How does a small protein grip a surface where oily side chains lie among charged ones? Nonpolar groups gain from being covered, while charged and polar groups need new partners when they lose their water. That is the problem posed by the cell wall hydrolase SleB domain-containing protein, of which this sequence may be a single domain.

The target: MSRIALPCSFGDLDIMARTVYGEARGEIDAGKIAVAWCIRNRAELDLGNDGKPDWWGEGIGGVCLKPYQFSCWLPNDPMFPKIKAAKARQLAECLESCFAVLGGEVPDPTGGATHYHASSIAAPPWAAGKTPVAIIGAHRFFRLI

The starting design, a 78-residue minibinder: QFKIDDIDDLLGLLEKGIKISDKVSIPSKKDLKNYTPKEIRVLRRLYRFFKKVEKKTDEEIINDIKTFLLILSFENKQ

Structure prediction before any mutation:
Amino acid sequence: MSRIALPCSFGDLDIMARTVYGEARGEIDAGKIAVAWCIRNRAELDLGNDGKPDWWGEGIGGVCLKPYQFSCWLPNDPMFPKIKAAKARQLAECLESCFAVLGGEVPDPTGGATHYHASSIAAPPWAAGKTPVAIIGAHRFFRLI
Amino acid sequence: QFKIDDIDDLLGLLEKGIKISDKVSIPSKKDLKNYTPKEIRVLRRLYRFFKKVEKKTDEEIINDIKTFLLILSFENKQ
Repeated sequence: MSRIALPCSFGDLDIMARTVYGEARGEIDAGKIAVAWCIRNRAELDLGNDGKPDWWGEGIGGVCLKPYQFSCWLPNDPMFPKIKAAKARQLAECLESCFAVLGGEVPDPTGGATHYHASSIAAPPWAAGKTPVAIIGAHRFFRLI
Repeated sequence: QFKIDDIDDLLGLLEKGIKISDKVSIPSKKDLKNYTPKEIRVLRRLYRFFKKVEKKTDEEIINDIKTFLLILSFENKQ
């Protein structure tokens, strides 16, 4: 398990915290940490690029803002106005999860997951026939390389 | 080994930054006390992250915290 800190700009941190808020604000701490680790895992695959296109986005902020990856950033999504208006008080728990993940303070509970979906929905096509690497809170996590 | 364990330590660091640089402006100590304990823990975590992970100077971190307070508060609804 990685205990290495991942540096990022304040702007990237702000975007990541709002992404966790939009995706997992109602989750237990372990669920927020799991979503944050999924974002980090995607960002680290971009940093380890071996000459392939950077299709998940560049860095933490790029990963979060990649179109259609996190619906809370779509202007028509009900969470979009909420993540834009969220203040430090509302983001505090999500920021703590981001710090724990980016600071290398907690191991990755998802085993390197890059994808997840709510346990309450039918498996999306990309999950069909695959076993989740972790089930944490209300989400099922998958490592799809 | 440096630790910030409460709001008074953080406020003292921010105030020291003001006294060291007359060109740097941060929210007043009163403004910081309007935040919840969770928000204060976030400021502590932010300081530690940028100090230890990003290797920033205290002046740089003070500027980041000033930006944090402005950005995270977002303008009230227009």

Every structure and binding outcome here comes from computation, with nothing measured. The starting design has no reliably predicted position on the target. Mutations are always in the binder, and each variant is built on, and compared with, the best design so far, called the reference.

Does binding survive E to Q at position 54 and L to Y at position 72? Yes, and it is predicted to improve greatly. The binder now settles into place. Its Q54, on helix 3, lies against target P7 and C8 and hydrogen-bonds to the backbone of L6 and C8. Its Y72, on helix 4, touches target F10, A88, L91 and L95 and hydrogen-bonds to D14. A ring with a hydroxyl plausibly suits that mixed patch, though the two mutations share the credit. This variant becomes the reference.

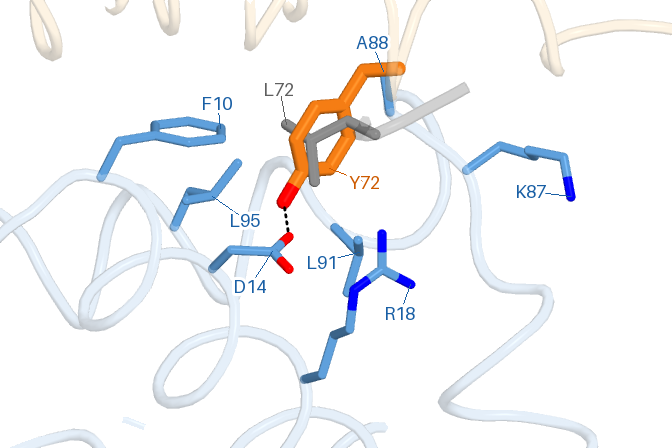
L to Y at position 72, with the old side chain gray, the new one orange, and target residues including F10, D14 and L95 blue. Dashes in these pictures mark polar contacts in a single prediction; only those that persist from model to model count as bonds in the text.

R to N at position 45 with F to L at position 68: keep or toss? Toss; predicted binding worsens sharply. In the reference, R45 forms salt bridges with target E96 and E105 and rests on F99, while F68 touches target F10. The variant has no dependable placement, perhaps because asparagine is short and uncharged and leucine offers less surface.

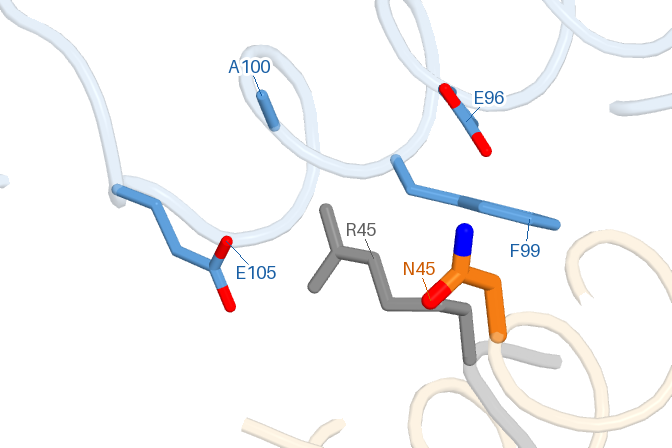
R to N at position 45, with target E96, F99 and E105.

How would you rate R to K at position 41 with F to L at position 49? The pair hurts predicted binding. K41 preserves the salt bridge to target E96. L49 still meets target F99 and L102, but loses the contact F49 makes with C8. The smaller side chain may be the cost, although neighboring contacts shift too.

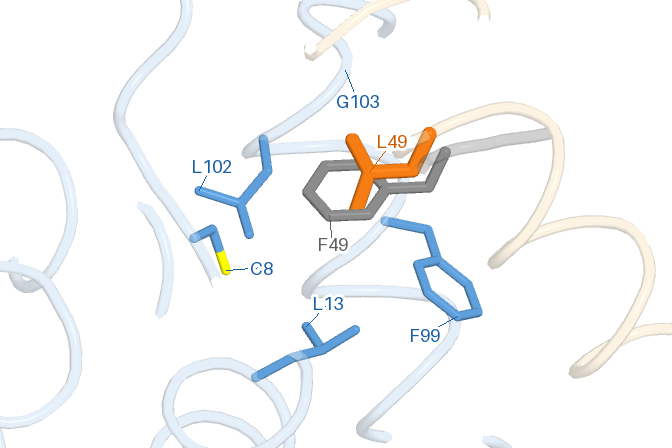
F to L at position 49, with target C8, F99 and L102.

Does binding withstand V to F at position 42 and F to I at position 49? No, it weakens greatly in the prediction, and the binder's position becomes uncertain. A ring may crowd the spot where V42 meets target A92, and isoleucine may not span target C8, F99 and L102 as F49 does.

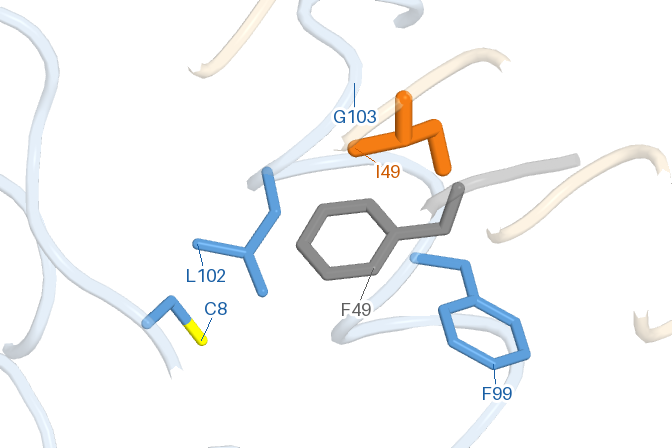
F to I at position 49, with target C8, F99 and L102.

Keep or toss R to W at position 45 with L to T at position 46? Toss; modelled binding is far worse, with no convincing complex. Tryptophan cannot replace the charge that R45 offers target E96 and E105. Threonine is smaller and more polar than L46, so it probably covers target F99 poorly.

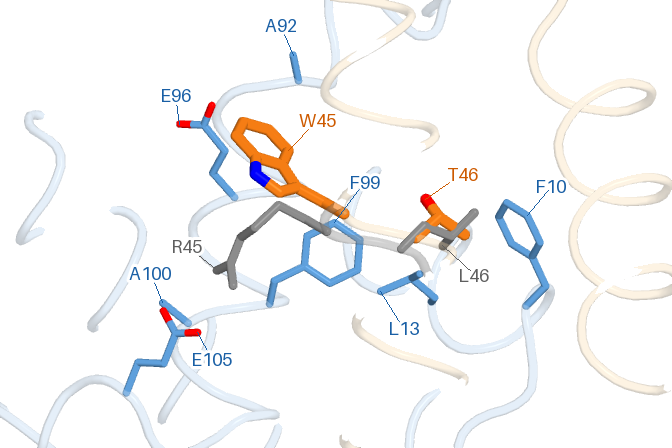
R to W at position 45 and L to T at position 46, with target F10, E96, F99 and E105.

Does R to E at position 45, with E to K at position 75, help or hurt? It hurts predicted binding badly, leaving no settled arrangement. E75, in a binder loop, has no steady target contact in the reference. The likelier cause is position 45, where a negative charge would face target E96 and E105.

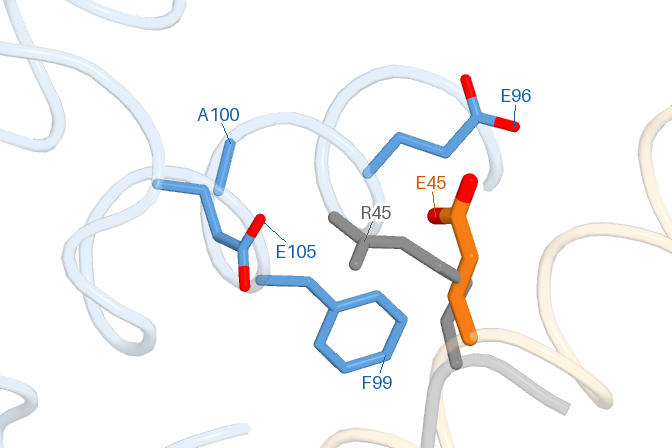
R to E at position 45, with target E96, F99 and E105.

Does binding come through L to D at position 13 and V to I at position 42 intact? Yes, and the prediction improves. Binder position 13, on helix 1, makes no lasting target contact either way. V42 touches only target A92, whereas I42 also reaches L95, E96 and F99. The extra carbon seems to fill available space, though its effect is not isolated. Both mutations enter the reference.

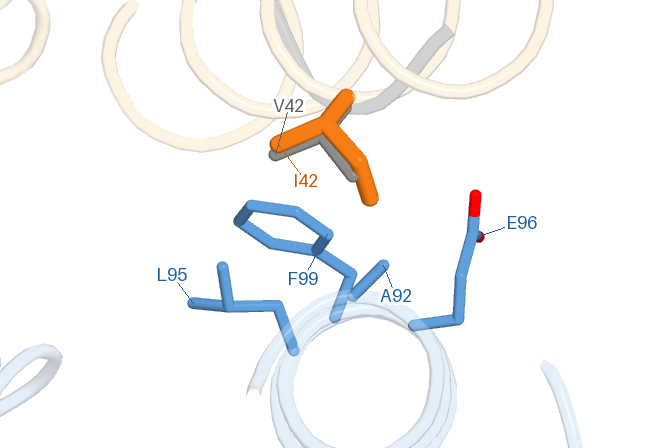
V to I at position 42, with target A92, L95, E96 and F99.

I to N at position 42 with V to T at position 53: keep or toss? Toss; computed binding falls steeply, and the binder finds no reliable seat. I42 lies on the patch around target A92, and V53 on target G103. Both replacements bring polar groups to these contacts, probably without partners to make up for lost water.

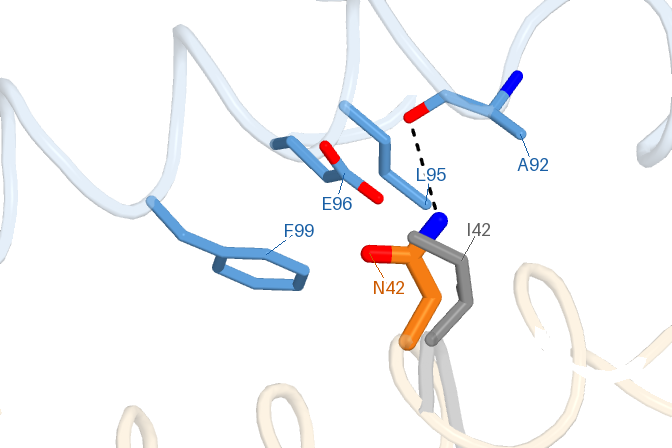
I to N at position 42, with target A92, L95, E96 and F99.

How do K to E at position 55 and F to Y at position 74 rate? Neutral; predicted binding is about the same. Both sit in binder loops, and position 55 has no steady target contact before or after. Y74 gives up the contact F74 makes with target A88, and V53 slips off target G103, suggesting that neither contact is essential. The reference stays.

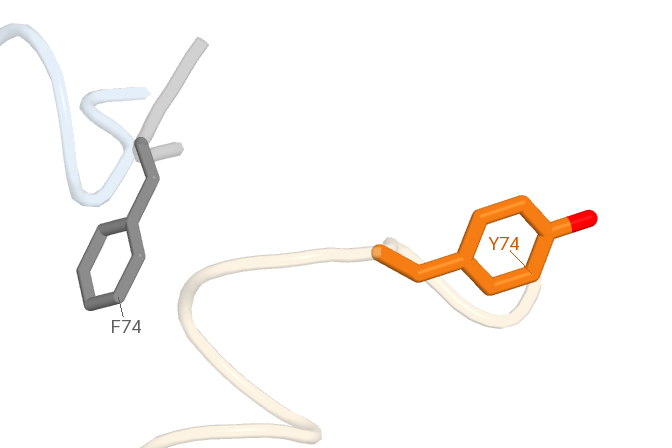
F to Y at position 74, with the old binder laid onto the new pose and no target residue near enough to draw.

Does binding survive F to Y at position 50 and S to L at position 73 intact? No, it is predicted to weaken. F50 nestles against target S9, F10 and L13, whereas Y50 hydrogen-bonds to the backbone of C8, S9 and F10. S73 touches target K87, while L73 only grazes A88, and Y72 loses its backbone hydrogen bond to that alanine. The new hydrogen bonds apparently do not repay the losses.

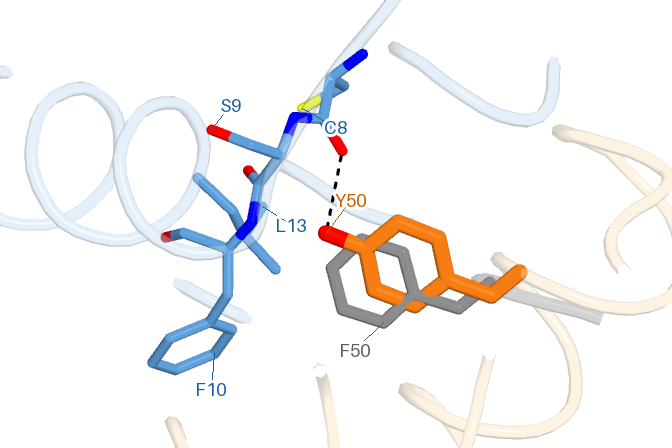
F to Y at position 50, with target C8, S9, F10 and L13.

Would you keep I to N at position 42 with V to Y at position 53? Toss it; predicted binding is much worse, with no trustworthy placement. Asparagine again replaces the nonpolar contact around target A92, and tyrosine may be too bulky against target G103. N42 is common to two large losses, which makes it a suspect without clearing its partners.

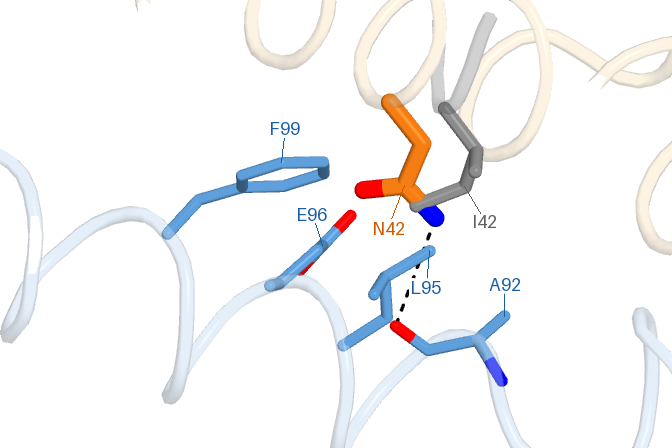
I to N at position 42, with target A92, L95, E96 and F99.

What is your rating for R to V at position 45 with Q to P at position 54? They hurt greatly, and the modelled complex loses definition. Valine cannot form salt bridges with target E96 and E105. Proline lacks the amide that Q54 offers the backbone of target L6 and C8, and may also distort helix 3.

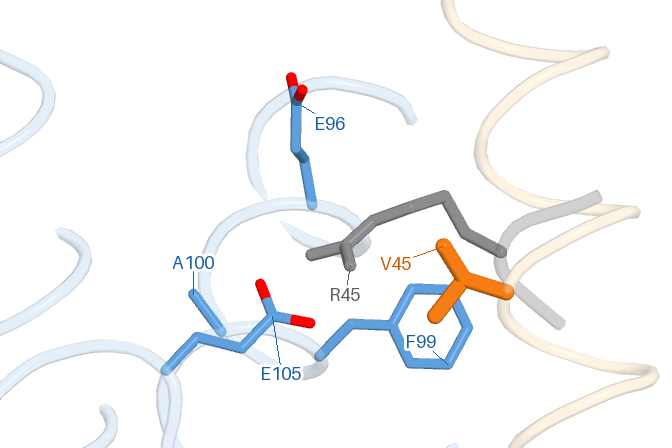
R to V at position 45, with target E96, F99 and E105.

Does binding hold up under L to K at position 46 and F to T at position 49? No, it is predicted to weaken severely, and no clear docking remains. L46 and F49 both cover target F99, with F49 also reaching C8 and L102. A charge and a small polar group probably make poor substitutes on this oily surface.

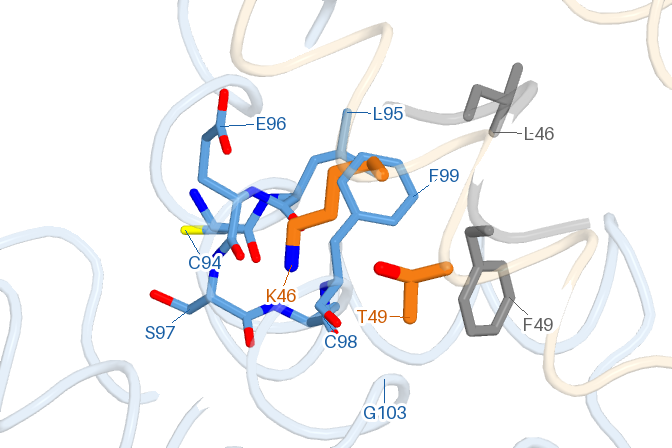
F to T at position 49 and L to K at position 46, with the variant laid onto the earlier design's pose near target L95, E96, F99 and G103.

Q to D at position 54 with Y to L at position 72: keep or toss? Toss; expected binding drops a long way. D54 merely brushes target P7 and C8, losing the backbone hydrogen bonds of Q54, and aspartate has no side-chain donor to restore them. L72 skims target A88, giving up the hydrogen bond to D14 and the contacts with L91 and L95. This supports the value of Q54 and Y72 as a pair.

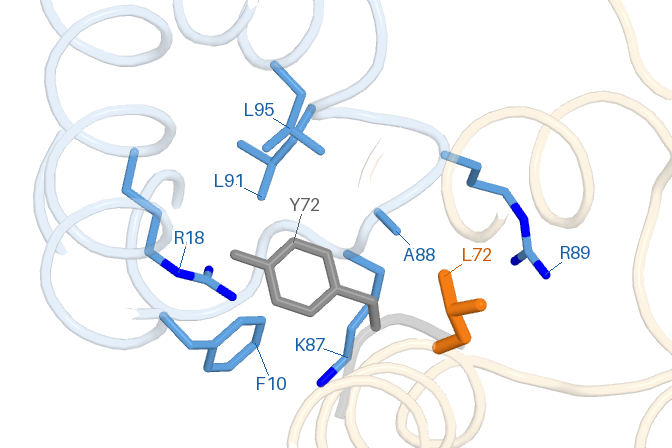
Y to L at position 72, with target F10, A88, L91 and L95.

Do L to F at position 46 and L to I at position 69 help or hurt? They help predicted binding. L46 meets only target F99, while F46 extends to F10 and L13 as well, though I42 loses touch with target L95. Position 69, on helix 4, makes no steady target contact in either form, so the ring's wider coverage is the likelier explanation. Both mutations join the reference.

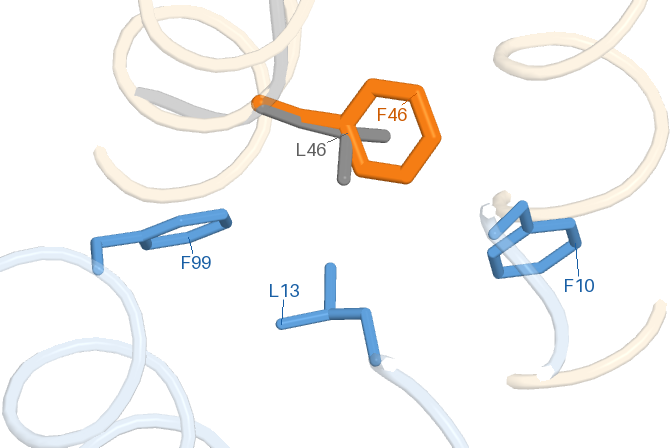
L to F at position 46, with target F10, L13 and F99.

Does binding survive R to K at position 45 and F to Q at position 68? No, the prediction worsens greatly, and the binder's location is left in doubt. Lysine retains the charge but may not span target E96 and E105 as arginine does. Glutamine replaces a ring lying on target F10 and L95. Either change could be responsible.

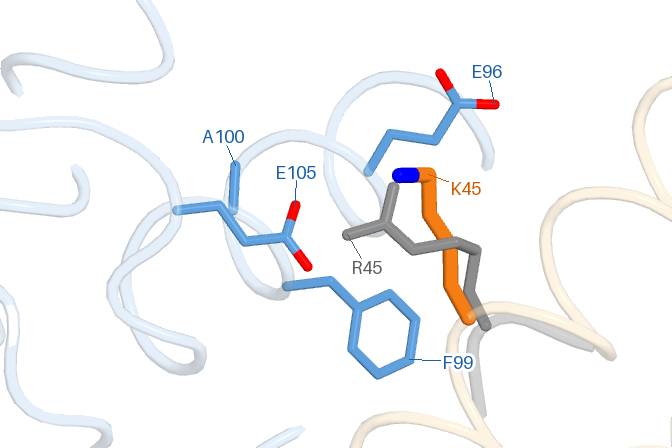
R to K at position 45, with target E96, F99 and E105.

Keep or toss F to I at position 49 with F to Y at position 50? Toss; computed binding is far poorer, without a credible complex. F49 covers target C8, F99 and L102, and F50 covers S9, F10 and L13. Removing one ring and adding a hydroxyl to its neighbor probably disrupts this continuous nonpolar contact.

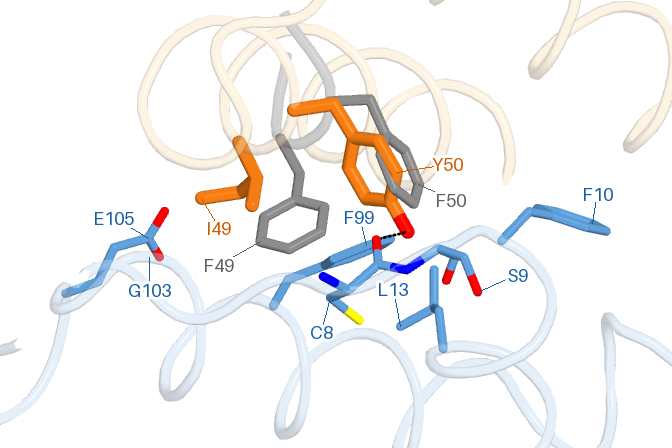
F to I at position 49 and F to Y at position 50, with target C8, F10, L13 and F99.

The best design overall carries D13, I42, F46, Q54, I69 and Y72. It is predicted to bind far better than the start, with a confidently modelled interface.

Its sequence: QFKIDDIDDLLGDLEKGIKISDKVSIPSKKDLKNYTPKEIRILRRFYRFFKKVQKKTDEEIINDIKTFILIYSFENKQ

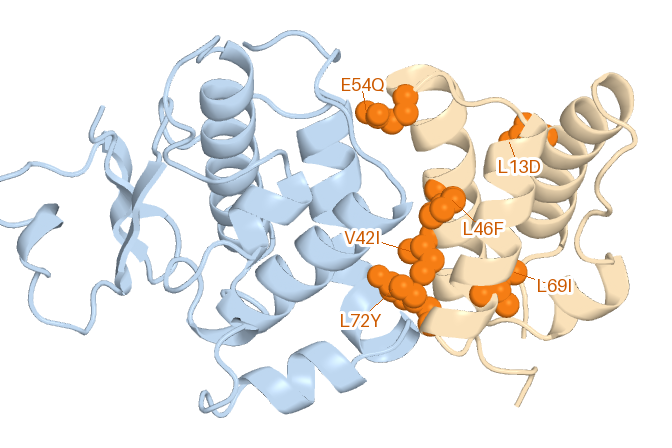
The final complex, with the target pale blue, the binder pale orange, and side chains that differ from the start as orange spheres.

So what does this target want? The predictions favor a nonpolar core supplied by binder helices 3 and 4: phenylalanines at positions 46, 49, 50 and 68 to cover target C8, F10, L13, L95, F99 and L102, and a medium-sized aliphatic side chain, I42, against target A92. Around that core they favor specific polar partners: binder Q54 for the backbone of target L6 and C8, Y72 for target D14 and its nonpolar neighbors, and R45 for target E96 and E105. Binder K38, R41 and E75 add modelled salt bridges to target E93, E96 and R89, respectively.

Because the mutations come in pairs, these preferences are inferences. Still, the predictions argue against replacing R45, shrinking F49 or F68, adding a hydroxyl to F50, or putting polar side chains at positions 42 and 46. Binder loop positions 55 and 74 appear to allow more freedom.